Variants of a nanobody against cytochrome c oxidase assembly factor 6

The binder covers a helical surface of the target where aromatic side chains sit among lysines and a few acidic residues. The target is cytochrome c oxidase assembly factor 6 from Saccharomycetales, a protein that helps build the respiratory enzyme it is named after. The binder is a nanobody, a single antibody domain with three variable loops (CDR1 to CDR3) on a conserved framework.

Target sequence: MGLFSKEKSPEAPNRSKREKCWESRDIYFKCLDRIDVVNPLDKNVQDKISKNCSKEDAQFQKDCVASWVKYFKEKRPFDIKKEKILREAAEQQANAKIEK
Starting nanobody: QVQLQESGGGLVQPGGSLRLSCAASGTTISDKILGWYRQAPGKERELVASILFPDSTDYAESVEGRFTISRDNVKNTLYLQMNSLKPEDTAMYYCRDYNDDSWGQGTQVTVSS

Folding the sequences together gives this model.
């Protein structure tokens, strides 16, 4: 093989490329949570992401094919919205139980 | 050239049903990540439903249980079955192909009371 062979990170022999992609996605999204970024495609937050989460973004893009990166980035704001709706519904149910 | 063409929109009464179609040409959709988005006037475009693999689908909370995304690989067409329609479902609906970074032109759905 050529002089520019890539060194591959150690991982379990039975781990799938899907699992690696999703792990890197989760690490990147956790970084976005830490800096309070909902939509990673918003032009107004690109500098903030670059300063705080560039390594995580790079690893995510390395571990996932481009279409999955695009999908997960576009989907993130809607997943956060869905989680918020479900959390608020659970809080309303808990509050109703306490009042009775 | 990848082209996505939506159809099946229209005017429907609340509680009614519509099936949207997205016919693809210049690409094969069987191995693609696909989605339906909608945009009401004055609102941001929102993801309604997505299909990642034949058996992996996801839905916005507001449509879950009422809408079903599917694809027909023989017809090379993505579908959105919309049941129990509400006025809040009124929007322009767009087909999305993430692999080809492509959008359809949109089809209007109007649910009038």
């Amino acid at each position: 093989m050529g002089l520019f062979s890539k060194e591959k990170s150690p991982e379990a022999p039975n781990r799938s490329k899907r699992e690696k992609c999703w792990e890197s996605r989760d690490i990147y999204f956790k970084c976005l949570d830490r800096i309070d970024v909902v939509n990673p495609l918003d032009k107004n937050v690109q500098d903030k992401i670059s300063k705080n989460c560039s390594k995580e973004d790079a690893q995510f893009q390395k571990d996932c094919v481009a279409s999955w990166v695009k999908y997960f980035k576009e989907k993130r704001p809607f997943d956060i919205k869905k989680e918020k709706i479900l959390r608020e519904a659970a809080e309303q149910q808990a509050n109703a139980k306490i009042e009775k | 050239q990848v082209q996505l063409q939506e159809s099946g929109g229209g005017l429907v009464q609340p509680g009614g049903s519509l099936r949207l179609s997205c016919a693809a040409s210049g690409t094969t959709i069987s191995d693609k990540i696909l989605g339906w988005y909608r945009q009401a006037p004055g609102k941001e475009r929102e993801l309604v439903a997505s299909i990642l693999f034949p058996d992996s689908t996801d839905y916005a909370e507001s449509v879950e249980g009422r809408f079903t995304i599917s694809r027909d690989n023989v017809k090379n067409t993505l579908y959105l079955q919309m049941n129990s329609l509400k006025p809040e479902d009124t929007a322009m609906y767009y087909c999305r192909d993430y692999n080809d970074d492509s959008w359809g032109q949109g089809t209007q759905v109007t649910v009038s009371s």

Numbering is sequential along each chain. No binding was measured: structures and effects alike are computed by a prediction model.

In the starting model, the binder's CDR1 and CDR2 lie over the target's Trp68 and Tyr71, and CDR3 reaches Ser67, Lys70, Tyr71 and Glu74. The framework and the end of CDR2 run along Lys75, Phe78, Lys81, Lys82 and Ile85. Each variant below is compared with the template, the best design so far.

1. Variant 1 carries I33V. Ile33, in CDR1, packs against the target's Ser67, Trp68 and Tyr71. Our model estimates that I33V boosts binding, and the mutation joins the template. Val33 keeps only Tyr71, while the binder's Leu52 now reaches Trp68 and Phe72. The smaller side chain possibly leaves Leu52 more room.

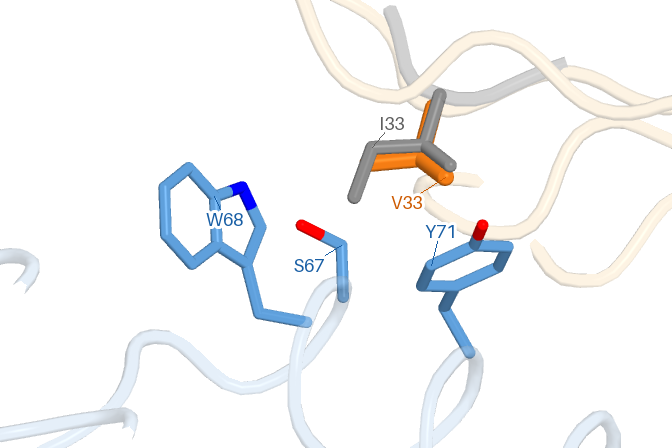
I33V in close-up, with the old side chain gray, the new one orange and the target's Ser67, Trp68 and Tyr71 blue. Here and below, any dashes link polar atoms that lie close in one sampled model; the discussion ignores those that don't recur across predictions.

2. Variant 2 combines V33L+Y98E+D101R. Val33 touches Tyr71; Tyr98, in CDR3, packs on Lys70, Tyr71 and Glu74; Asp101, also in CDR3, sits near Glu74, a like charge. Once V33L+Y98E+D101R is in the sequence, predicted affinity is far lower, and the template stays. The model finds no reliable placement for this binder. Glu98 would bring a negative charge towards Glu74, a likely penalty, but the three effects cannot be separated.

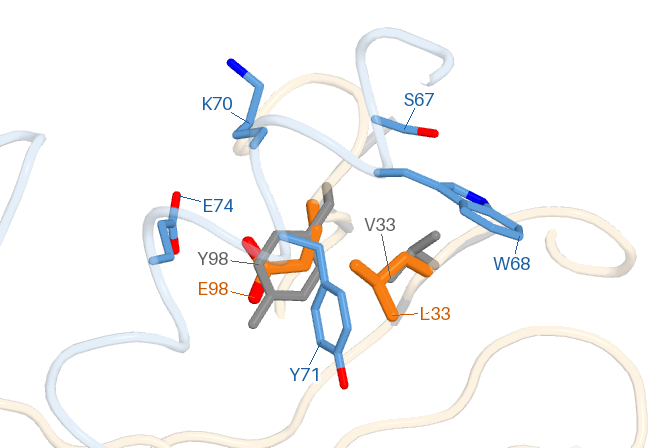
Y98E and V33L, laid onto the earlier design's pose, near Ser67, Trp68, Lys70, Tyr71 and Glu74.

3. Variant 3 combines K32N+F53P+D101G. Lys32, in CDR1, has no steady contact; Phe53, in CDR2, packs on Arg18, Trp22 and Trp68; Asp101 is close to Glu74. In terms of binding the target, K32N+F53P+D101G presumably makes the binder inferior to the template, which is kept. Pro53 retains only a backbone hydrogen bond to Arg18, and Asn99 loses its hydrogen bond to Ser67. Losing the aromatic ring beside two tryptophans probably contributes.

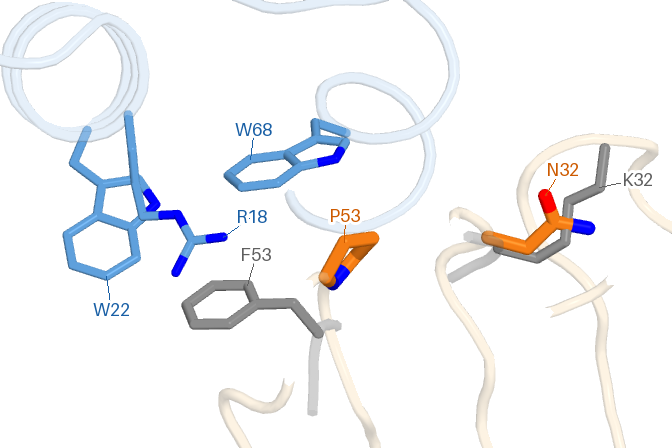
F53P and K32N, with Arg18, Trp22 and Trp68 of the target.

4. Variant 4 pairs S50T+L52V, both in CDR2. Ser50 packs on Tyr71 and hydrogen-bonds to it; Leu52 packs on Trp68, Tyr71 and Phe72. The binder bearing S50T+L52V is predicted to stick to the target far worse than the template, which is unchanged. No dependable pose emerges, so there are no new contacts to read. Both substitutions are conservative, and nothing here shows which one does the damage.

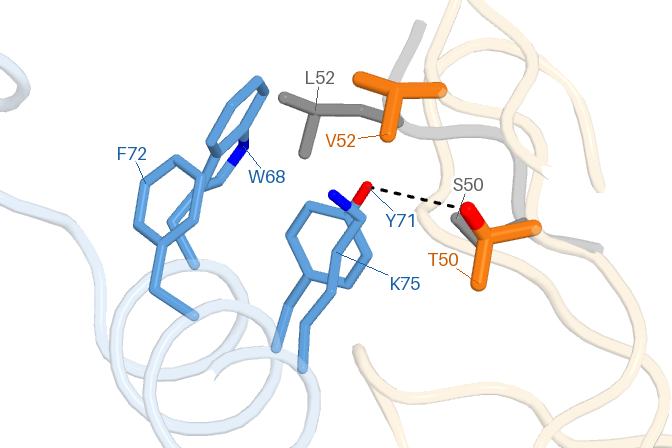
L52V and S50T, with Trp68, Tyr71, Phe72 and Lys75 of the target.

5. Variant 5 pairs F53Y+R96K. Phe53 packs on Arg18, Trp22 and Trp68; Arg96, in CDR3, forms a salt bridge with Glu74. Our model estimates that F53Y+R96K diminishes binding, so neither mutation is kept. Lys96 preserves the salt bridge, whereas Tyr53 makes only slight contact with Arg18 and Trp68. The added hydroxyl may suit this greasy spot poorly, though R96K is not cleared of blame.

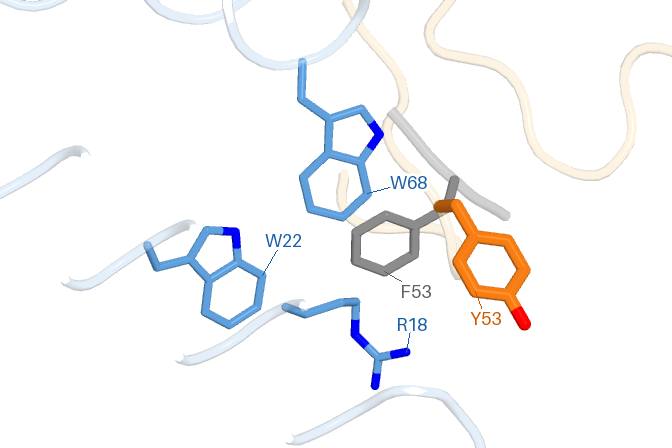
F53Y, with Arg18, Trp22 and Trp68 of the target.

6. Variant 6 pairs L52K+Y98F. Leu52 packs on Trp68, Tyr71 and Phe72, and Tyr98 on Lys70, Tyr71 and Glu74. Once L52K+Y98F is in the sequence, affinity is expected to be far lower; the template stands. The model cannot place the binder with confidence. A charged lysine among three aromatic residues is a plausible cause, but the pair is tested only together.

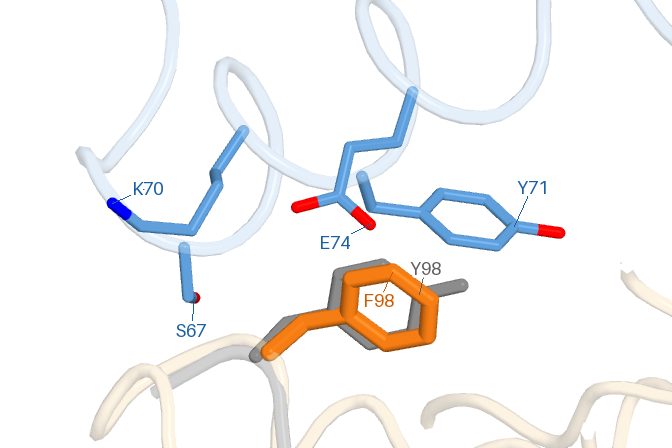
Y98F, laid onto the earlier design's pose, near Ser67, Lys70, Tyr71 and Glu74.

7. Variant 7 pairs S50Y+L52D. Ser50 holds Tyr71 by packing and a hydrogen bond, next to Leu52 on Trp68, Tyr71 and Phe72. In terms of binding the target, S50Y+L52D presumably makes the binder far inferior to the template, which remains in place. Again no trustworthy pose results. Asp52 would trade a greasy contact for a negative charge, and Tyr50 is much bulkier than serine; either could be at fault.

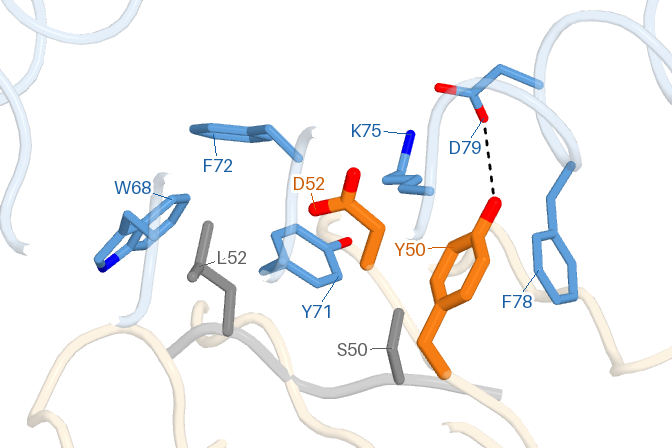
S50Y and L52D, with Trp68, Tyr71, Phe72, Lys75, Phe78 and Asp79 of the target.

8. Variant 8 pairs D58W+D100S. Asp58, late in CDR2, packs on Lys75 and makes salt bridges with Lys75 and Lys82, but lies near Asp79, a like charge. Asp100, in CDR3, has no steady contact. The binder bearing D58W+D100S is predicted to stick to the target better than the template, and both mutations are carried forward. Trp58 packs on Lys75, Phe78 and Lys82 and hydrogen-bonds to Asp79. Asn99 loses its hydrogen bond to Ser67. Broader packing, without the repulsion from Asp79, probably outweighs the lost salt bridges; Ser100 still touches nothing, and its share is unknown.

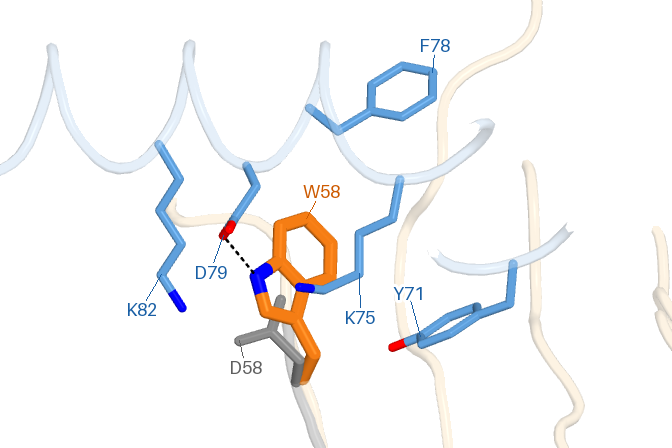
D58W, with the old binder laid onto the new pose, near Tyr71, Lys75, Phe78, Asp79 and Lys82.

9. Variant 9 carries Y98V alone. In the current template, Tyr98 packs on Tyr71 and Glu74. Our model estimates that Y98V greatly diminishes binding, and the template is retained. Val98 packs on Lys70 and Tyr71, but the whole pose shifts: Tyr37 loses its hydrogen bond to Glu74, and Glu46 its packing on Phe78. Valine has no aromatic ring, and that is probably what the site misses.

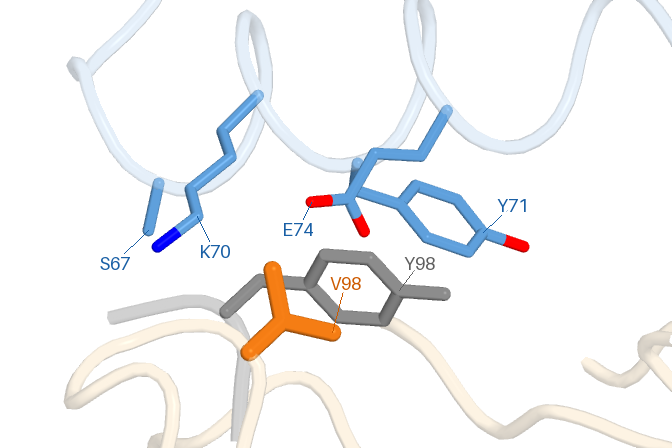
Y98V, with Ser67, Lys70, Tyr71 and Glu74 of the target.

10. Variant 10 pairs V33L+Y98F. Val33 packs on Trp68 and Tyr71, and Tyr98 on Tyr71 and Glu74. Once V33L+Y98F is in the sequence, affinity is predicted to be far lower, and the template does not change. Leu33 keeps both of valine's contacts; Phe98 keeps only Tyr71. Leu52 lets go of Tyr71, Asp101 is no longer near Glu74, and Glu61 gains packing on Lys82. These modest shifts do not explain so large a drop, though leucine's extra bulk may matter.

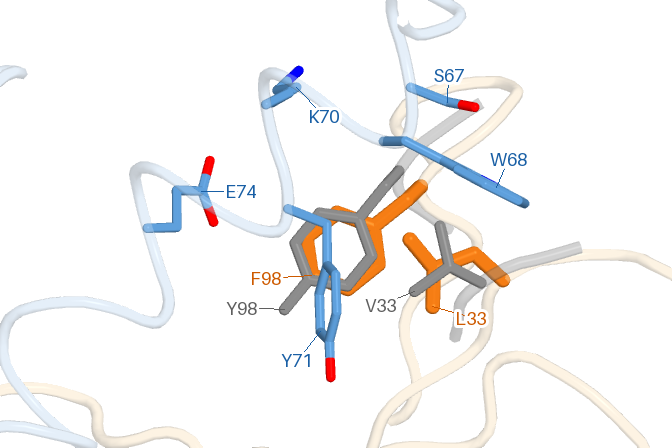
Y98F and V33L, with Ser67, Trp68, Lys70, Tyr71 and Glu74 of the target.

11. Variant 11 carries Y59R alone. Tyr59, at the end of CDR2, makes a hydrogen bond to Lys82 through its backbone. In terms of binding the target, Y59R presumably makes the binder inferior to the template, so Tyr59 stays. Arg59 keeps the same backbone bond, so the contacts do not explain the loss. A second positive charge beside Lys82 may be unwelcome.

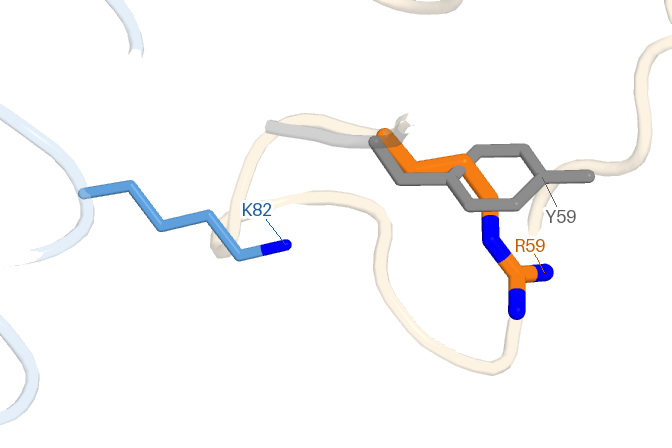
Y59R, with Lys82 of the target.

12. Variant 12 combines S30I+F53I+Y98F. Ser30, in CDR1, has no steady contact; Phe53 now packs on Ala12 in the template; Tyr98 packs on Tyr71 and Glu74. The binder bearing S30I+F53I+Y98F is predicted to stick to the target about as well as the template, and none of the three is adopted. Ile53 packs on Arg18 and Trp68, Phe98 keeps both of tyrosine's contacts, and Trp58 adds packing on Asp79, while Val33 leaves Trp68. Ile30 still touches nothing. Gains and losses may simply cancel.

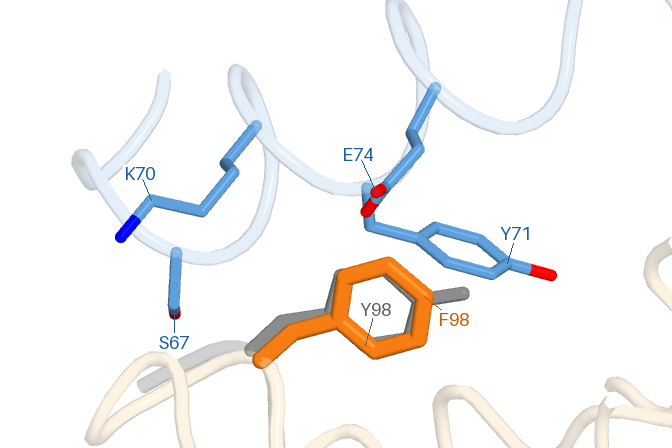
Y98F, with Ser67, Lys70, Tyr71 and Glu74 of the target.

13. Variant 13 combines F53L+W58Y+Y59Q, all in CDR2. Phe53 packs on Ala12; Trp58 packs on Lys75, Phe78 and Lys82 and hydrogen-bonds to Asp79; Tyr59 offers its backbone bond to Lys82. Our model estimates that F53L+W58Y+Y59Q greatly diminishes binding, and the template holds. The predicted pose is too uncertain to interpret. Tyrosine is smaller than tryptophan and may cover less at position 58, but no single mutation can be blamed.

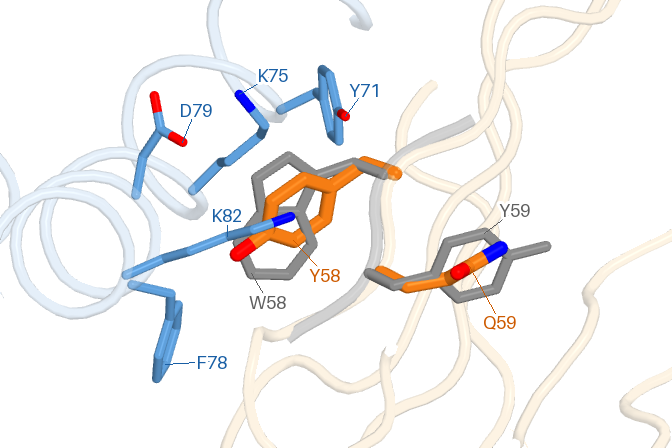
W58Y and Y59Q, laid onto the earlier design's pose, near Tyr71, Lys75, Phe78, Asp79 and Lys82.

14. Variant 14 combines K32R+S50Q+L52E. Lys32 just grazes Ser9 and Pro10; Ser50 packs on and hydrogen-bonds to Tyr71; Leu52 packs on Trp68 and Tyr71. Once K32R+S50Q+L52E is in the sequence, modelled affinity is far lower, leaving the template as it was. The binder has no clear resting place in the model. Glu52 would put a charge against aromatic residues, the likeliest problem, though Gln50 is also larger than serine.

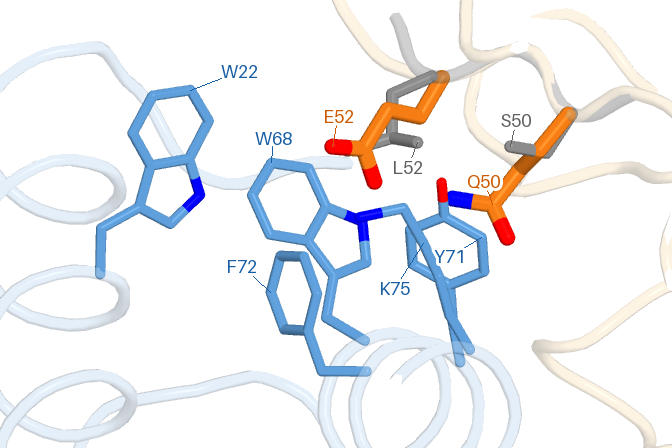
L52E and S50Q, laid onto the earlier design's pose, near Trp22, Trp68, Tyr71, Phe72 and Lys75.

15. Variant 15 carries Y98R alone, replacing the tyrosine that packs on Tyr71 and Glu74. In terms of binding the target, Y98R presumably makes the binder far inferior to the template, which keeps Tyr98. The model loses its confident pose. Arginine could in principle pair with Glu74, but it lacks the aromatic ring and brings a positive charge close to Lys70.

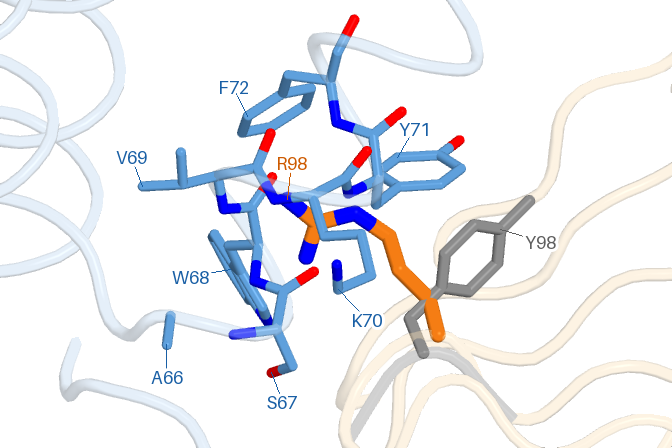
Y98R, laid onto the earlier design's pose, near Ala66, Ser67, Trp68, Val69, Lys70, Tyr71 and Phe72.

16. Variant 16 combines K32N+F53I+Y98F. Lys32 grazes Ser9 and Pro10, Phe53 packs on Ala12, and Tyr98 packs on Tyr71 and Glu74. The binder bearing K32N+F53I+Y98F is predicted to stick to the target better than the template, and all three mutations are carried forward. Ile53 packs on Arg18 and Trp68; Phe98 holds Tyr71 and Glu74 and adds Lys70; Trp58 adds packing on Asp79. Asn32 touches nothing steadily, and Val33 leaves Trp68. The greasy side chains at 53 and 98 probably suit their aromatic neighbours, but the share of each mutation is unresolved.

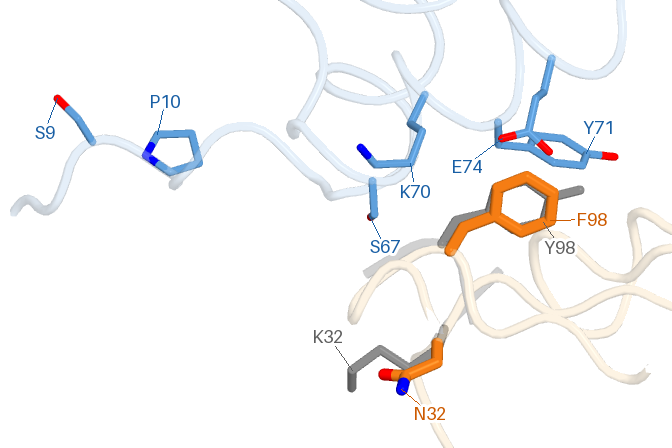
Y98F and K32N, with Ser9, Pro10, Ser67, Lys70, Tyr71 and Glu74 of the target.

17. Variant 17 combines V33L+L52Y+W58Q. Val33 packs on Tyr71; Leu52 on Trp68, Tyr71 and Phe72; Trp58 on Lys75, Phe78, Asp79 and Lys82, with a hydrogen bond to Asp79. Our model estimates that V33L+L52Y+W58Q greatly diminishes binding, and the template is untouched. No convincing pose appears. Gln58 would give up a large aromatic surface, a probable cost, but the other two mutations may weigh as much.

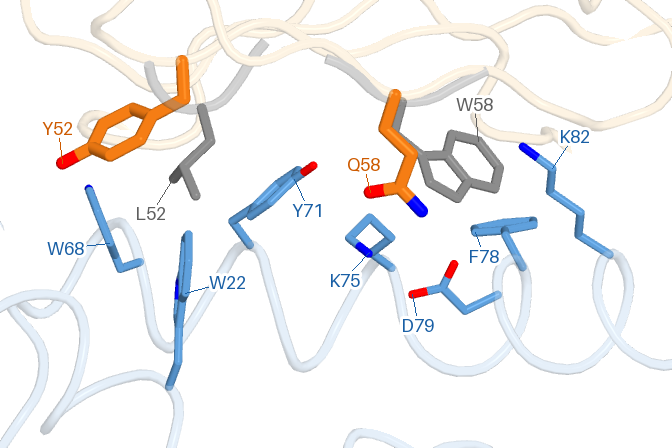
W58Q and L52Y, laid onto the earlier design's pose, near Trp22, Trp68, Tyr71, Lys75, Phe78, Asp79 and Lys82.

The best design overall is variant 16, which carries I33V, D58W, D100S, K32N, F53I and Y98F relative to the start. It is predicted to bind far better than the starting nanobody, with a confidently modelled interface.

Final sequence: QVQLQESGGGLVQPGGSLRLSCAASGTTISDNVLGWYRQAPGKERELVASILIPDSTWYAESVEGRFTISRDNVKNTLYLQMNSLKPEDTAMYYCRDFNSDSWGQGTQVTVSS

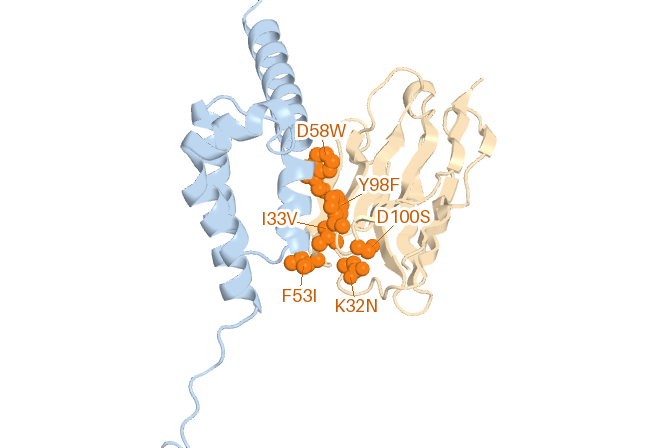
The whole final complex, with the target pale blue, the binder pale orange and the side chains that differ from the start as orange spheres.

What this target wants, as far as the predictions go, is a greasy centre with charged and polar contacts around it. At the centre, Leu52 meets Trp68, Tyr71 and Phe72. Every variant that replaces it, whether with valine, tyrosine or a charged residue, is predicted to be far worse, though always alongside another mutation. Ser50, beside it on Tyr71, is likewise best left small and polar, with the same doubt. At position 33 the predictions favor valine over isoleucine, and leucine appears only in combinations that fare badly.

Position 98 needs an aromatic ring against Tyr71. Valine and arginine each fail there on their own, while phenylalanine does well in some company and badly in other. Position 53 appears to favor a greasy side chain near Arg18 and Trp68: isoleucine features in the best design, while proline and tyrosine appear in weaker ones. At position 58 a tryptophan over Lys75, Phe78 and Lys82, bonded to Asp79, looks better than aspartate, although D100S arrives with it.

Around this centre, the predictions favor keeping Tyr59, since arginine alone weakens binding there. Arg96 paired with Glu74, Glu46 with Lys81 and Glu64 with Lys82 persist in the final model and are sensible to retain; only Arg96 is ever varied, and not alone. Above all, the predictions advise against placing charge among the aromatic residues at position 52 or giving up the ring at position 98.